Mutating a minibinder against a bacterial dehydratase

The target is 3-hydroxylacyl-ACP dehydratase from Thiodictyon, or possibly one domain of it, a type of enzyme that removes water from intermediates in fatty acid synthesis.

Target sequence: MSDSNDLCALLPHAAPMCLLDTLVSWDPESLVCTAVSHGDPHHPLRRNGRLAAVHAIEYACQATALHAALAARAAPDTAQRSLLAAVKEITLSQDYLDQIEAPLRISVWRELALGPSAIYRFLVEGGGLPVAGGRLTVVGGLGGCDQN

The starting design is a minibinder of 65 residues: MKKRRFDIEFSKKNLKRIANIVKGAKEAYMYFAEDEDEDPNTIPVYVEAGNKRYKFEVPMTELEN

The site centres on an exposed strand edge running from the target's Leu83 to Leu92, beside a helix bearing Val54, His55, Ile57 and Glu58. Surrounding loops contribute His13, Ala14, Arg47 and Arg81. The binder pairs its first strand with that edge and sets its first helix and second strand against the neighbouring surface.

All structures and outcomes here are computed predictions, and none has been tested in the laboratory. Each variant carries one or more mutations in the binder and is compared with the working design, the best so far, which is initially the starting sequence.

Aspartate in place of Glu27 is predicted to be tolerated. The glutamate, in a binder loop, rests against the target's Ala14, while the shorter aspartate finds no lasting partner. That contact appears dispensable, but with nothing gained overall the working design stays the same.

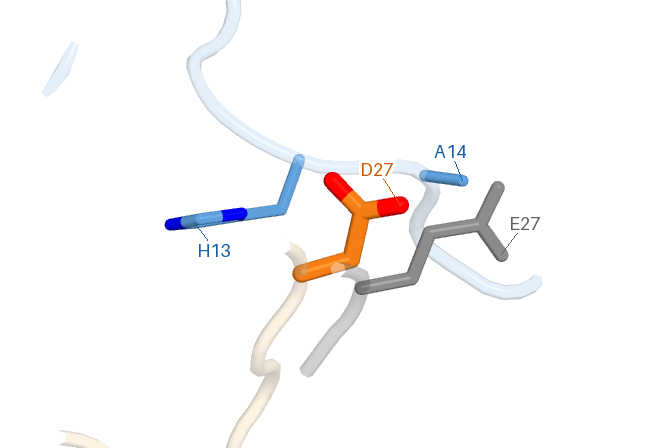
Aspartate in place of Glu27 near the target's His13 and Ala14, with the old side chain gray, the new one orange and target residues blue. Each close-up shows one of several predicted models, with close polar atoms joined by dashes; a bond that most other predictions lack is treated as absent in the text.

Glutamate in place of Phe6, with leucine in place of Ala19, is expected to reduce affinity. Phe6, on the first strand, lies against the target's Ile57, Ile90 and Leu92, and Ala19, on the first helix, meets the target's Leu142. The variant has no reliable modelled placement and is dropped. Burying a charge among hydrophobic residues is a plausible cause, though the larger leucine could also interfere.

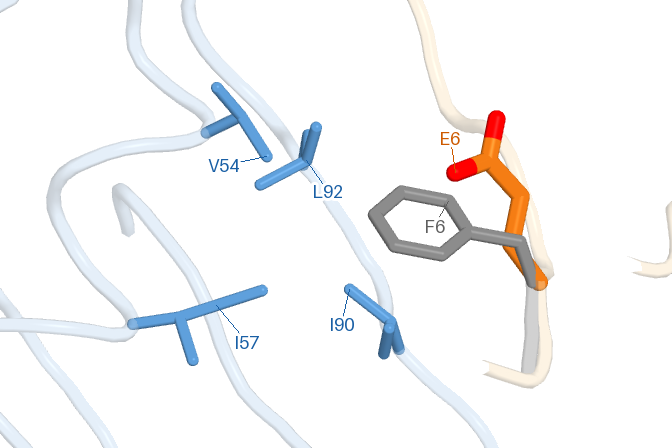
Glutamate in place of Phe6, with the target's Val54, Ile57, Ile90 and Leu92.

Asparagine in place of Asp7 leaves predicted binding about the same. Either side chain on this first strand lies against the target's Lys88 and hydrogen bonds to the backbone of its Glu89. The negative charge seems unnecessary despite the nearby lysine. The working design keeps aspartate.

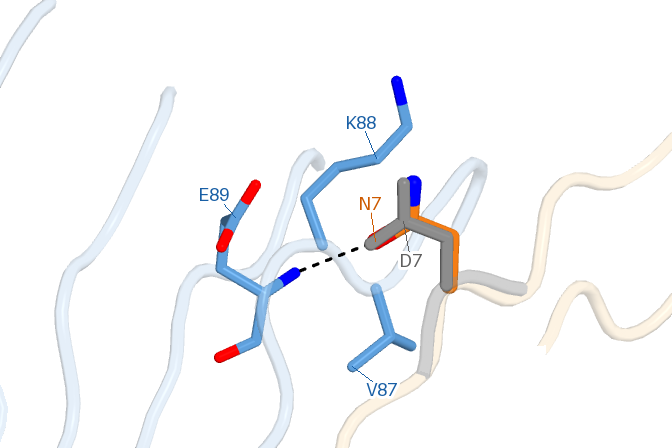
Asparagine in place of Asp7, beside the target's Val87, Lys88 and Glu89.

A variant with glutamate in place of Lys3, isoleucine in place of Val22 and histidine in place of Glu27 is predicted to bind more tightly. Glu3, just before the first strand, keeps the lysine's contact with the target's Thr91 and adds a hydrogen bond to its Ser93. In the helix, Ile22 grazes the target's Leu83 but lacks the valine's backbone hydrogen bond to the target's Arg81. His27 trades the target's Ala14 for a light touch on His13. The new bond may help, although no mutation can be credited separately. All three enter the working design.

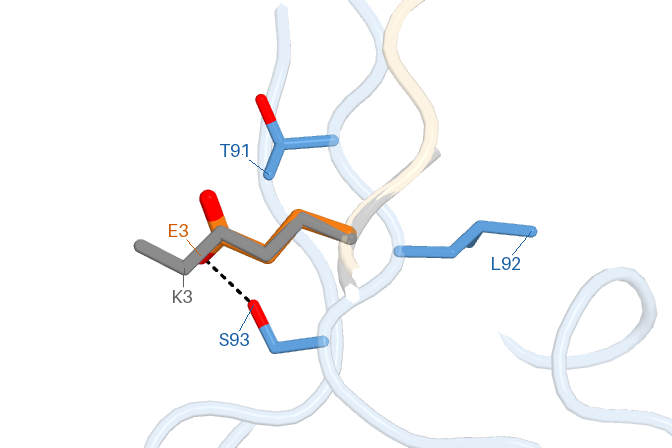
Glutamate in place of Lys3, with the target's Thr91, Leu92 and Ser93.

Leucine in place of Met1 and threonine in place of Ile8 are together expected to have little effect. The binder's first residue loses its hold on the target's Ser93 and Gln94. Thr8 preserves the backbone hydrogen bond to the target's Val87, and its side chain settles against that valine instead of Ile90. Threonine branches like isoleucine and suits strands, which may explain the tolerance. Neither mutation is kept.

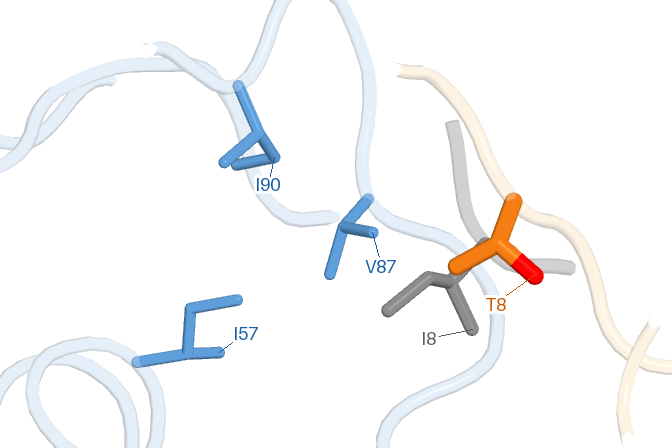
Threonine in place of Ile8, near the target's Ile57, Val87 and Ile90.

Valine in place of Arg5, combined with tyrosine in place of Glu9, is predicted to impair binding. Both sit on the first strand. Position 5 shifts from the target's Thr91 to its Glu89. Tyr9 still contacts the target's Ala86 and Lys88, but a neutral ring cannot reproduce the glutamate's salt bridge with that lysine. This loss may contribute, and the pair is set aside.

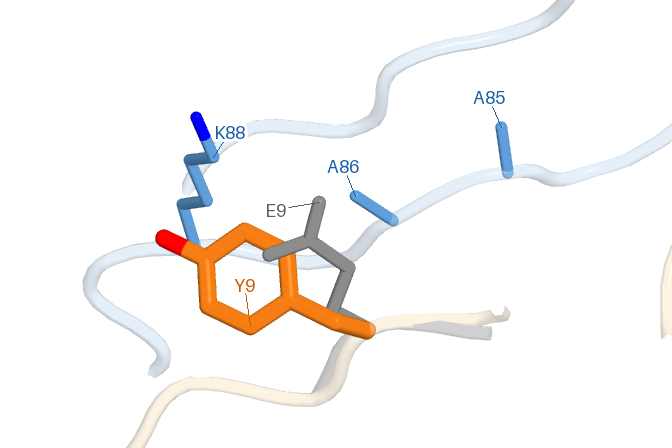
Tyrosine in place of Glu9, with the target's Ala85, Ala86 and Lys88.

Proline in place of Ile22, along with isoleucine in place of Met30, is expected to hurt. Position 22 loses its light contact with the target's Leu83, and proline, lacking a backbone amide hydrogen, may disturb the helix. On the second strand, Met30 reaches the target's Leu84, whereas isoleucine only brushes its Glu58. Either change could be responsible, and both are discarded.

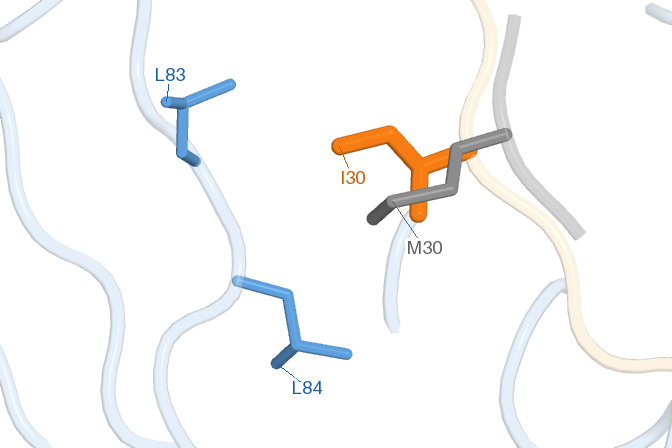
Isoleucine in place of Met30, near the target's Leu83 and Leu84.

With valine in place of Phe6, the design is predicted to bind more weakly. The backbone hydrogen bond and side-chain contact with the target's Ile90 survive, but valine falls short of its Leu92, and the binder's Arg5 loses the target's Thr91. Hydrophobic character alone seems insufficient without the reach of the ring, so Phe6 stays.

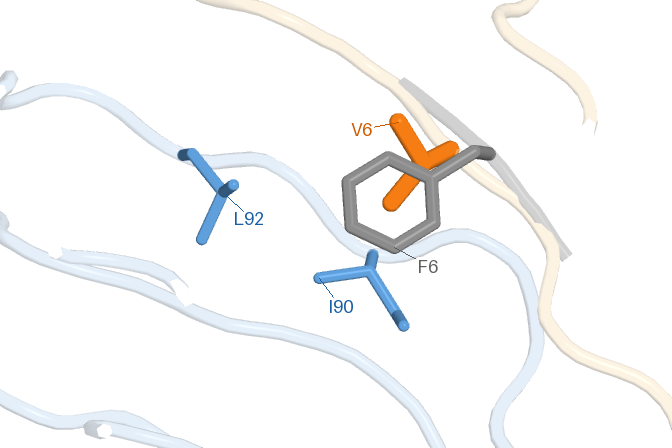
Valine in place of Phe6, facing the target's Ile90 and Leu92.

Glutamine in place of Lys23 is predicted to be neutral. This helix residue goes from skimming the target's Gly143 to resting against it. Glycine offers little surface to bury, perhaps explaining why closer contact brings no benefit. The lysine is retained.

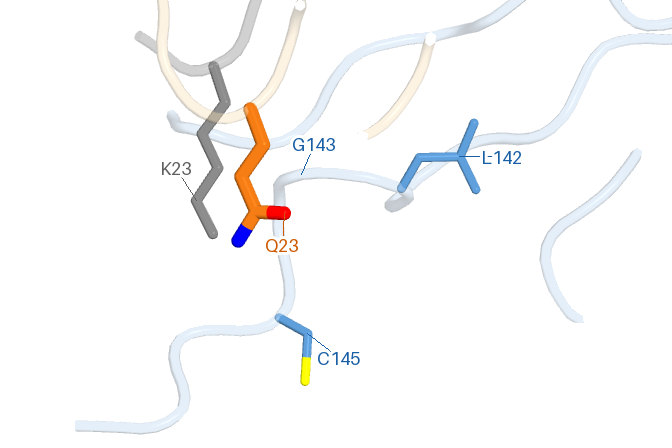
Glutamine in place of Lys23, near the target's Leu142, Gly143 and Cys145.

Aspartate in place of Glu34 makes little difference to expected affinity. From the loop after the second strand, it keeps contact with the target's Ala52, reaches His55 and forms a salt bridge with Arg47. Meanwhile the binder's Ile8 loses the target's Ile90. The changes may cancel, or the ion pair may barely repay the cost of shedding water. Glu34 remains.

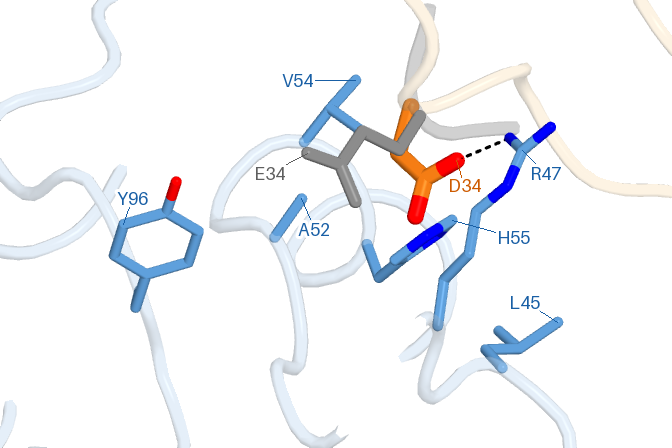
Aspartate in place of Glu34, among the target's Leu45, Arg47, Ala52, Val54, His55 and Tyr96.

Glutamate in place of Leu15, arginine in place of Lys23 and lysine in place of Glu36 are collectively predicted to be damaging. Leu15, in the helix, covers the target's Leu83 and Ala85, but glutamate retains only Ala85. Arg23 just skims the target's Arg81 and Leu142, while Lys36 loses the loop glutamate's faint contact with the target's Arg47. A charge on a hydrophobic patch and a positive residue near arginine are both plausible liabilities. The variant is dropped.

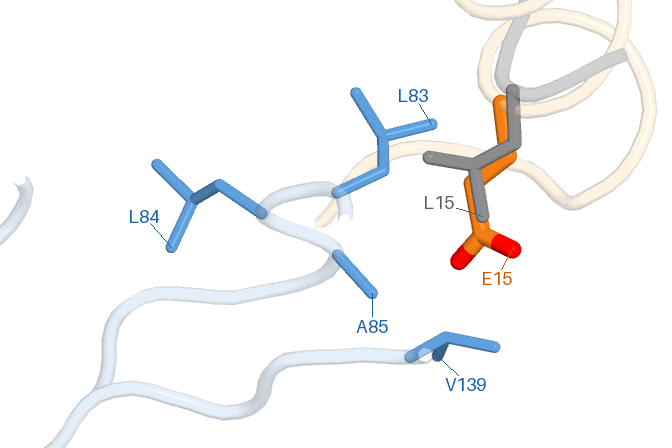
Glutamate in place of Leu15, with the target's Leu83, Leu84, Ala85 and Val139.

Tyrosine in place of Phe6, alanine in place of Leu15 and isoleucine in place of Ala33 are together expected to reduce affinity sharply. No dependable bound arrangement emerges, so explanations are tentative. Tyrosine brings a hydroxyl toward the target's Ile90 and Leu92, alanine removes bulk beside its Leu83, and isoleucine enlarges a second-strand residue that previously grazed its His55. None is adopted.

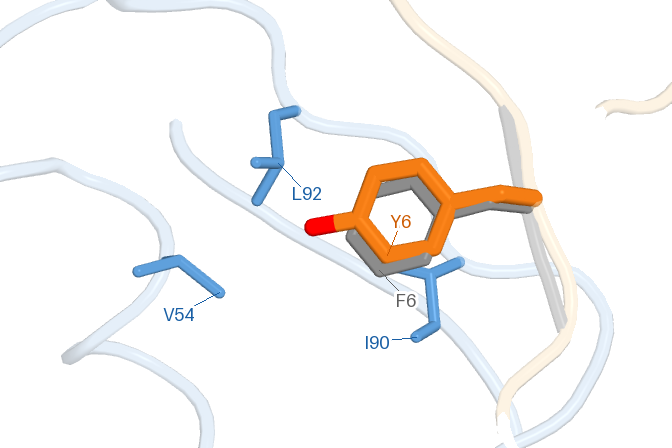
Tyrosine in place of Phe6, with the target's Val54, Ile90 and Leu92.

Glutamate in place of Ala33 is expected to enhance affinity. Where alanine only brushes the target's His55, the longer acidic side chain reaches its Arg47 and forms a salt bridge. The binder's Phe6 also regains the target's Ile57, although Ile8 and Glu34 lose contacts. The charge pairing is the likeliest explanation, and since aspartate at 34 brought no predicted gain, its placement seems to matter. Glu33 joins the working design.

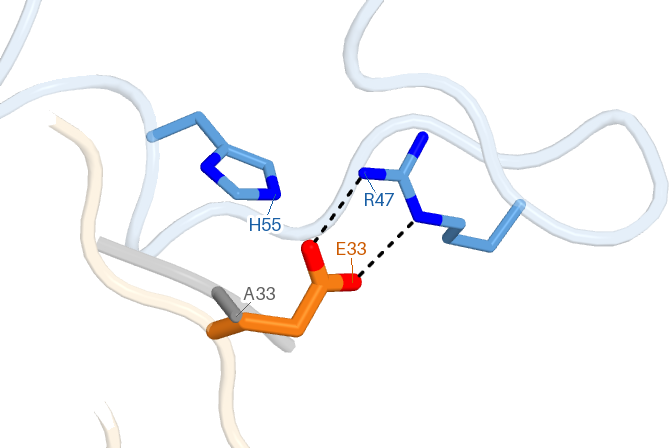
Glutamate in place of Ala33, beside the target's Arg47 and His55.

Valine in place of Ile18 is predicted to impair binding. This helix position still touches the target's Leu83, but the binder's Leu15, Met30 and Phe6 lose contact with the target's Leu83, Leu84 and Ile57, respectively. Despite new contacts from the binder's His27 and Glu34, removing one carbon appears to loosen the surrounding hydrophobic cluster. Ile18 stays.

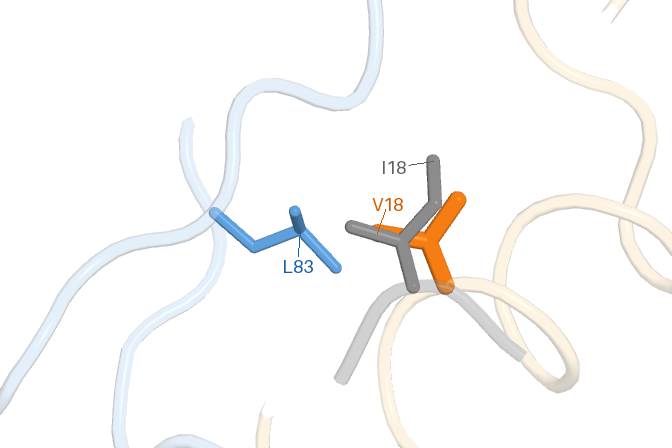
Valine in place of Ile18, against the target's Leu83.

Arginine in place of Lys2, alanine in place of Ile18 and tyrosine in place of Phe32 give a variant predicted to bind far more weakly. Position 2 remains in faint contact with the target's Leu92, and Ala18 still meets its Leu83. On the second strand, Tyr32 keeps the target's Ile57 and a backbone hydrogen bond to His55, but loses Leu84, as does the binder's Phe10. Shrinking position 18 and adding a polar hydroxyl may both weaken the hydrophobic centre. The working design is unchanged.

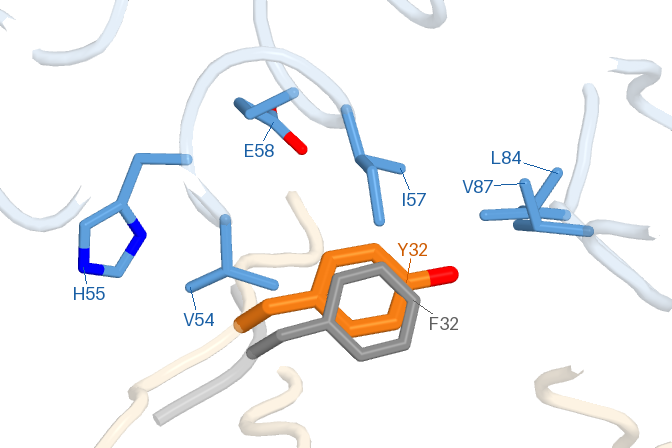
Tyrosine in place of Phe32, among the target's Val54, His55, Ile57, Glu58, Leu84 and Val87.

Leucine in place of Phe32 is expected to hurt. The backbone hydrogen bond to the target's His55 persists, but the contacts with its Ile57 and Leu84 disappear. The phenyl ring apparently spans the gap between the target's helix and strand in a way leucine cannot, and it is kept.

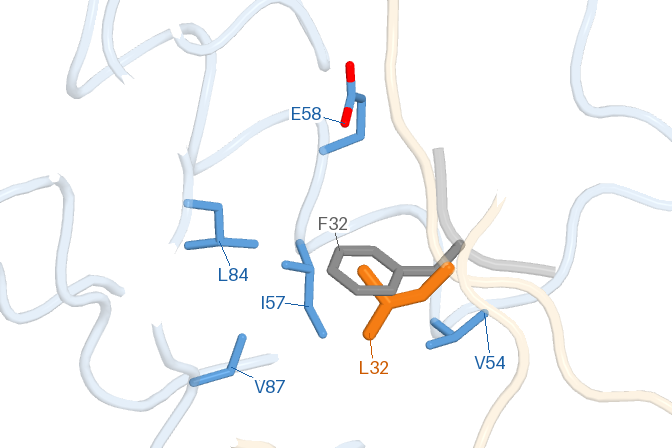
Leucine in place of Phe32, with the target's Val54, Ile57, Glu58, Leu84 and Val87.

Alanine in place of Leu15, isoleucine in place of Ala28 and tryptophan in place of Phe32 are predicted to be severely damaging in combination. The binder no longer takes up a reliable position. Alanine may leave the target's Leu83 uncovered, isoleucine may crowd its His13, which Ala28 grazes, and tryptophan may overfill the space by its Ile57 and Leu84. These possibilities cannot be separated, and the variant is discarded.

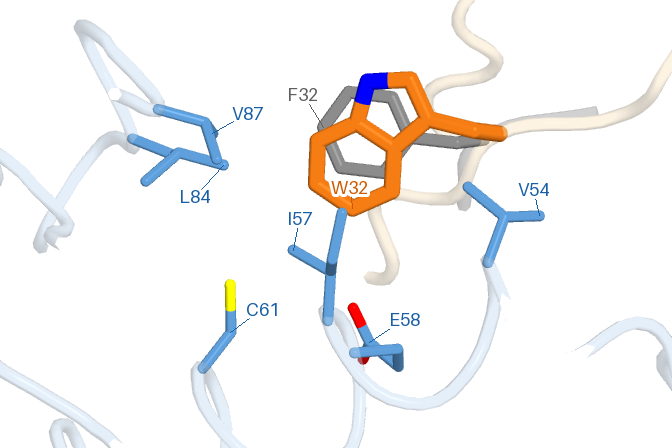
Tryptophan in place of Phe32, with the target's Val54, Ile57, Glu58, Cys61, Leu84 and Val87.

Alanine in place of Val45, together with lysine in place of Met60, is predicted to improve binding. These positions, on the binder's third and fourth strands, make no sustained target contact before or after. Elsewhere, the binder's Arg4, Ile8 and Glu34 gain contacts, while Phe6, Met30 and Glu33 lose some, though the Glu33 salt bridge remains. The contacts do not explain the result, and an indirect effect on the fold is possible. Both mutations are carried forward.

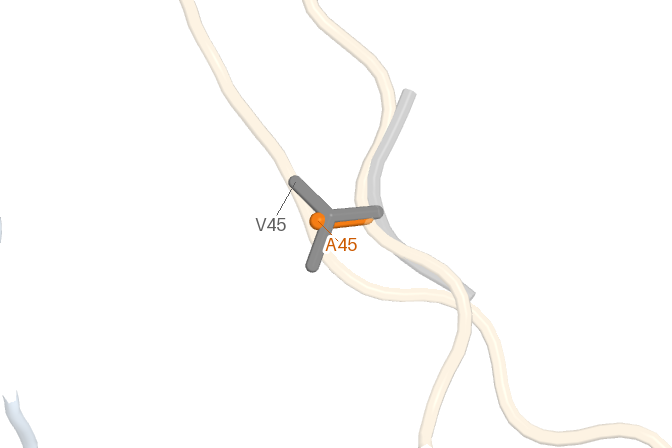
Alanine in place of the binder's Val45, with no target residue close enough to be drawn.

This variant is the best overall, combining Glu3, Ile22, His27, Glu33, Ala45 and Lys60. Its modelled interface is confident, and it is predicted to bind far more tightly than the starting design.

Final sequence: MKERRFDIEFSKKNLKRIANIIKGAKHAYMYFEEDEDEDPNTIPAYVEAGNKRYKFEVPKTELEN

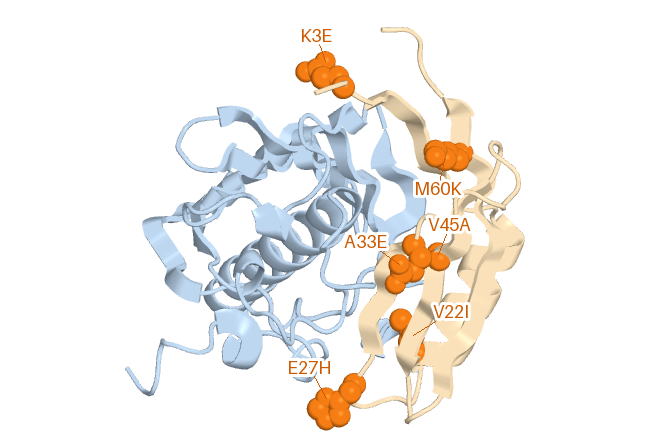
The final complex, with the target pale blue, the binder pale orange and side chains that differ from the start as orange spheres.

Against this target, the predictions favor a binder strand whose residues 4, 6, 8 and 10 pair with the backbone of the target's Leu92, Ile90, Val87 and Ala85, supported by closely fitting hydrophobic side chains. Phenylalanine suits binder position 6, over the target's Ile90 and Leu92, and position 32, between its Ile57 and Leu84. Isoleucine suits position 18, against the target's Leu83. Leucine at 15 also looks worth preserving, although it was only changed alongside other residues.

Around this centre, the predictions favor glutamate at binder position 33, facing the target's Arg47. Glu9 by the target's Lys88 and Glu3 by its Ser93 are less certain, since neither was tested alone. Binder positions 7, 23, 27 and 34 accept similar polar residues with little predicted change. The clearest thing to avoid is shrinking the side chains at 6, 18 or 32. Combined mutations also caution against charges or hydroxyls in the hydrophobic centre, a larger ring at 32, and proline in the contacting helix.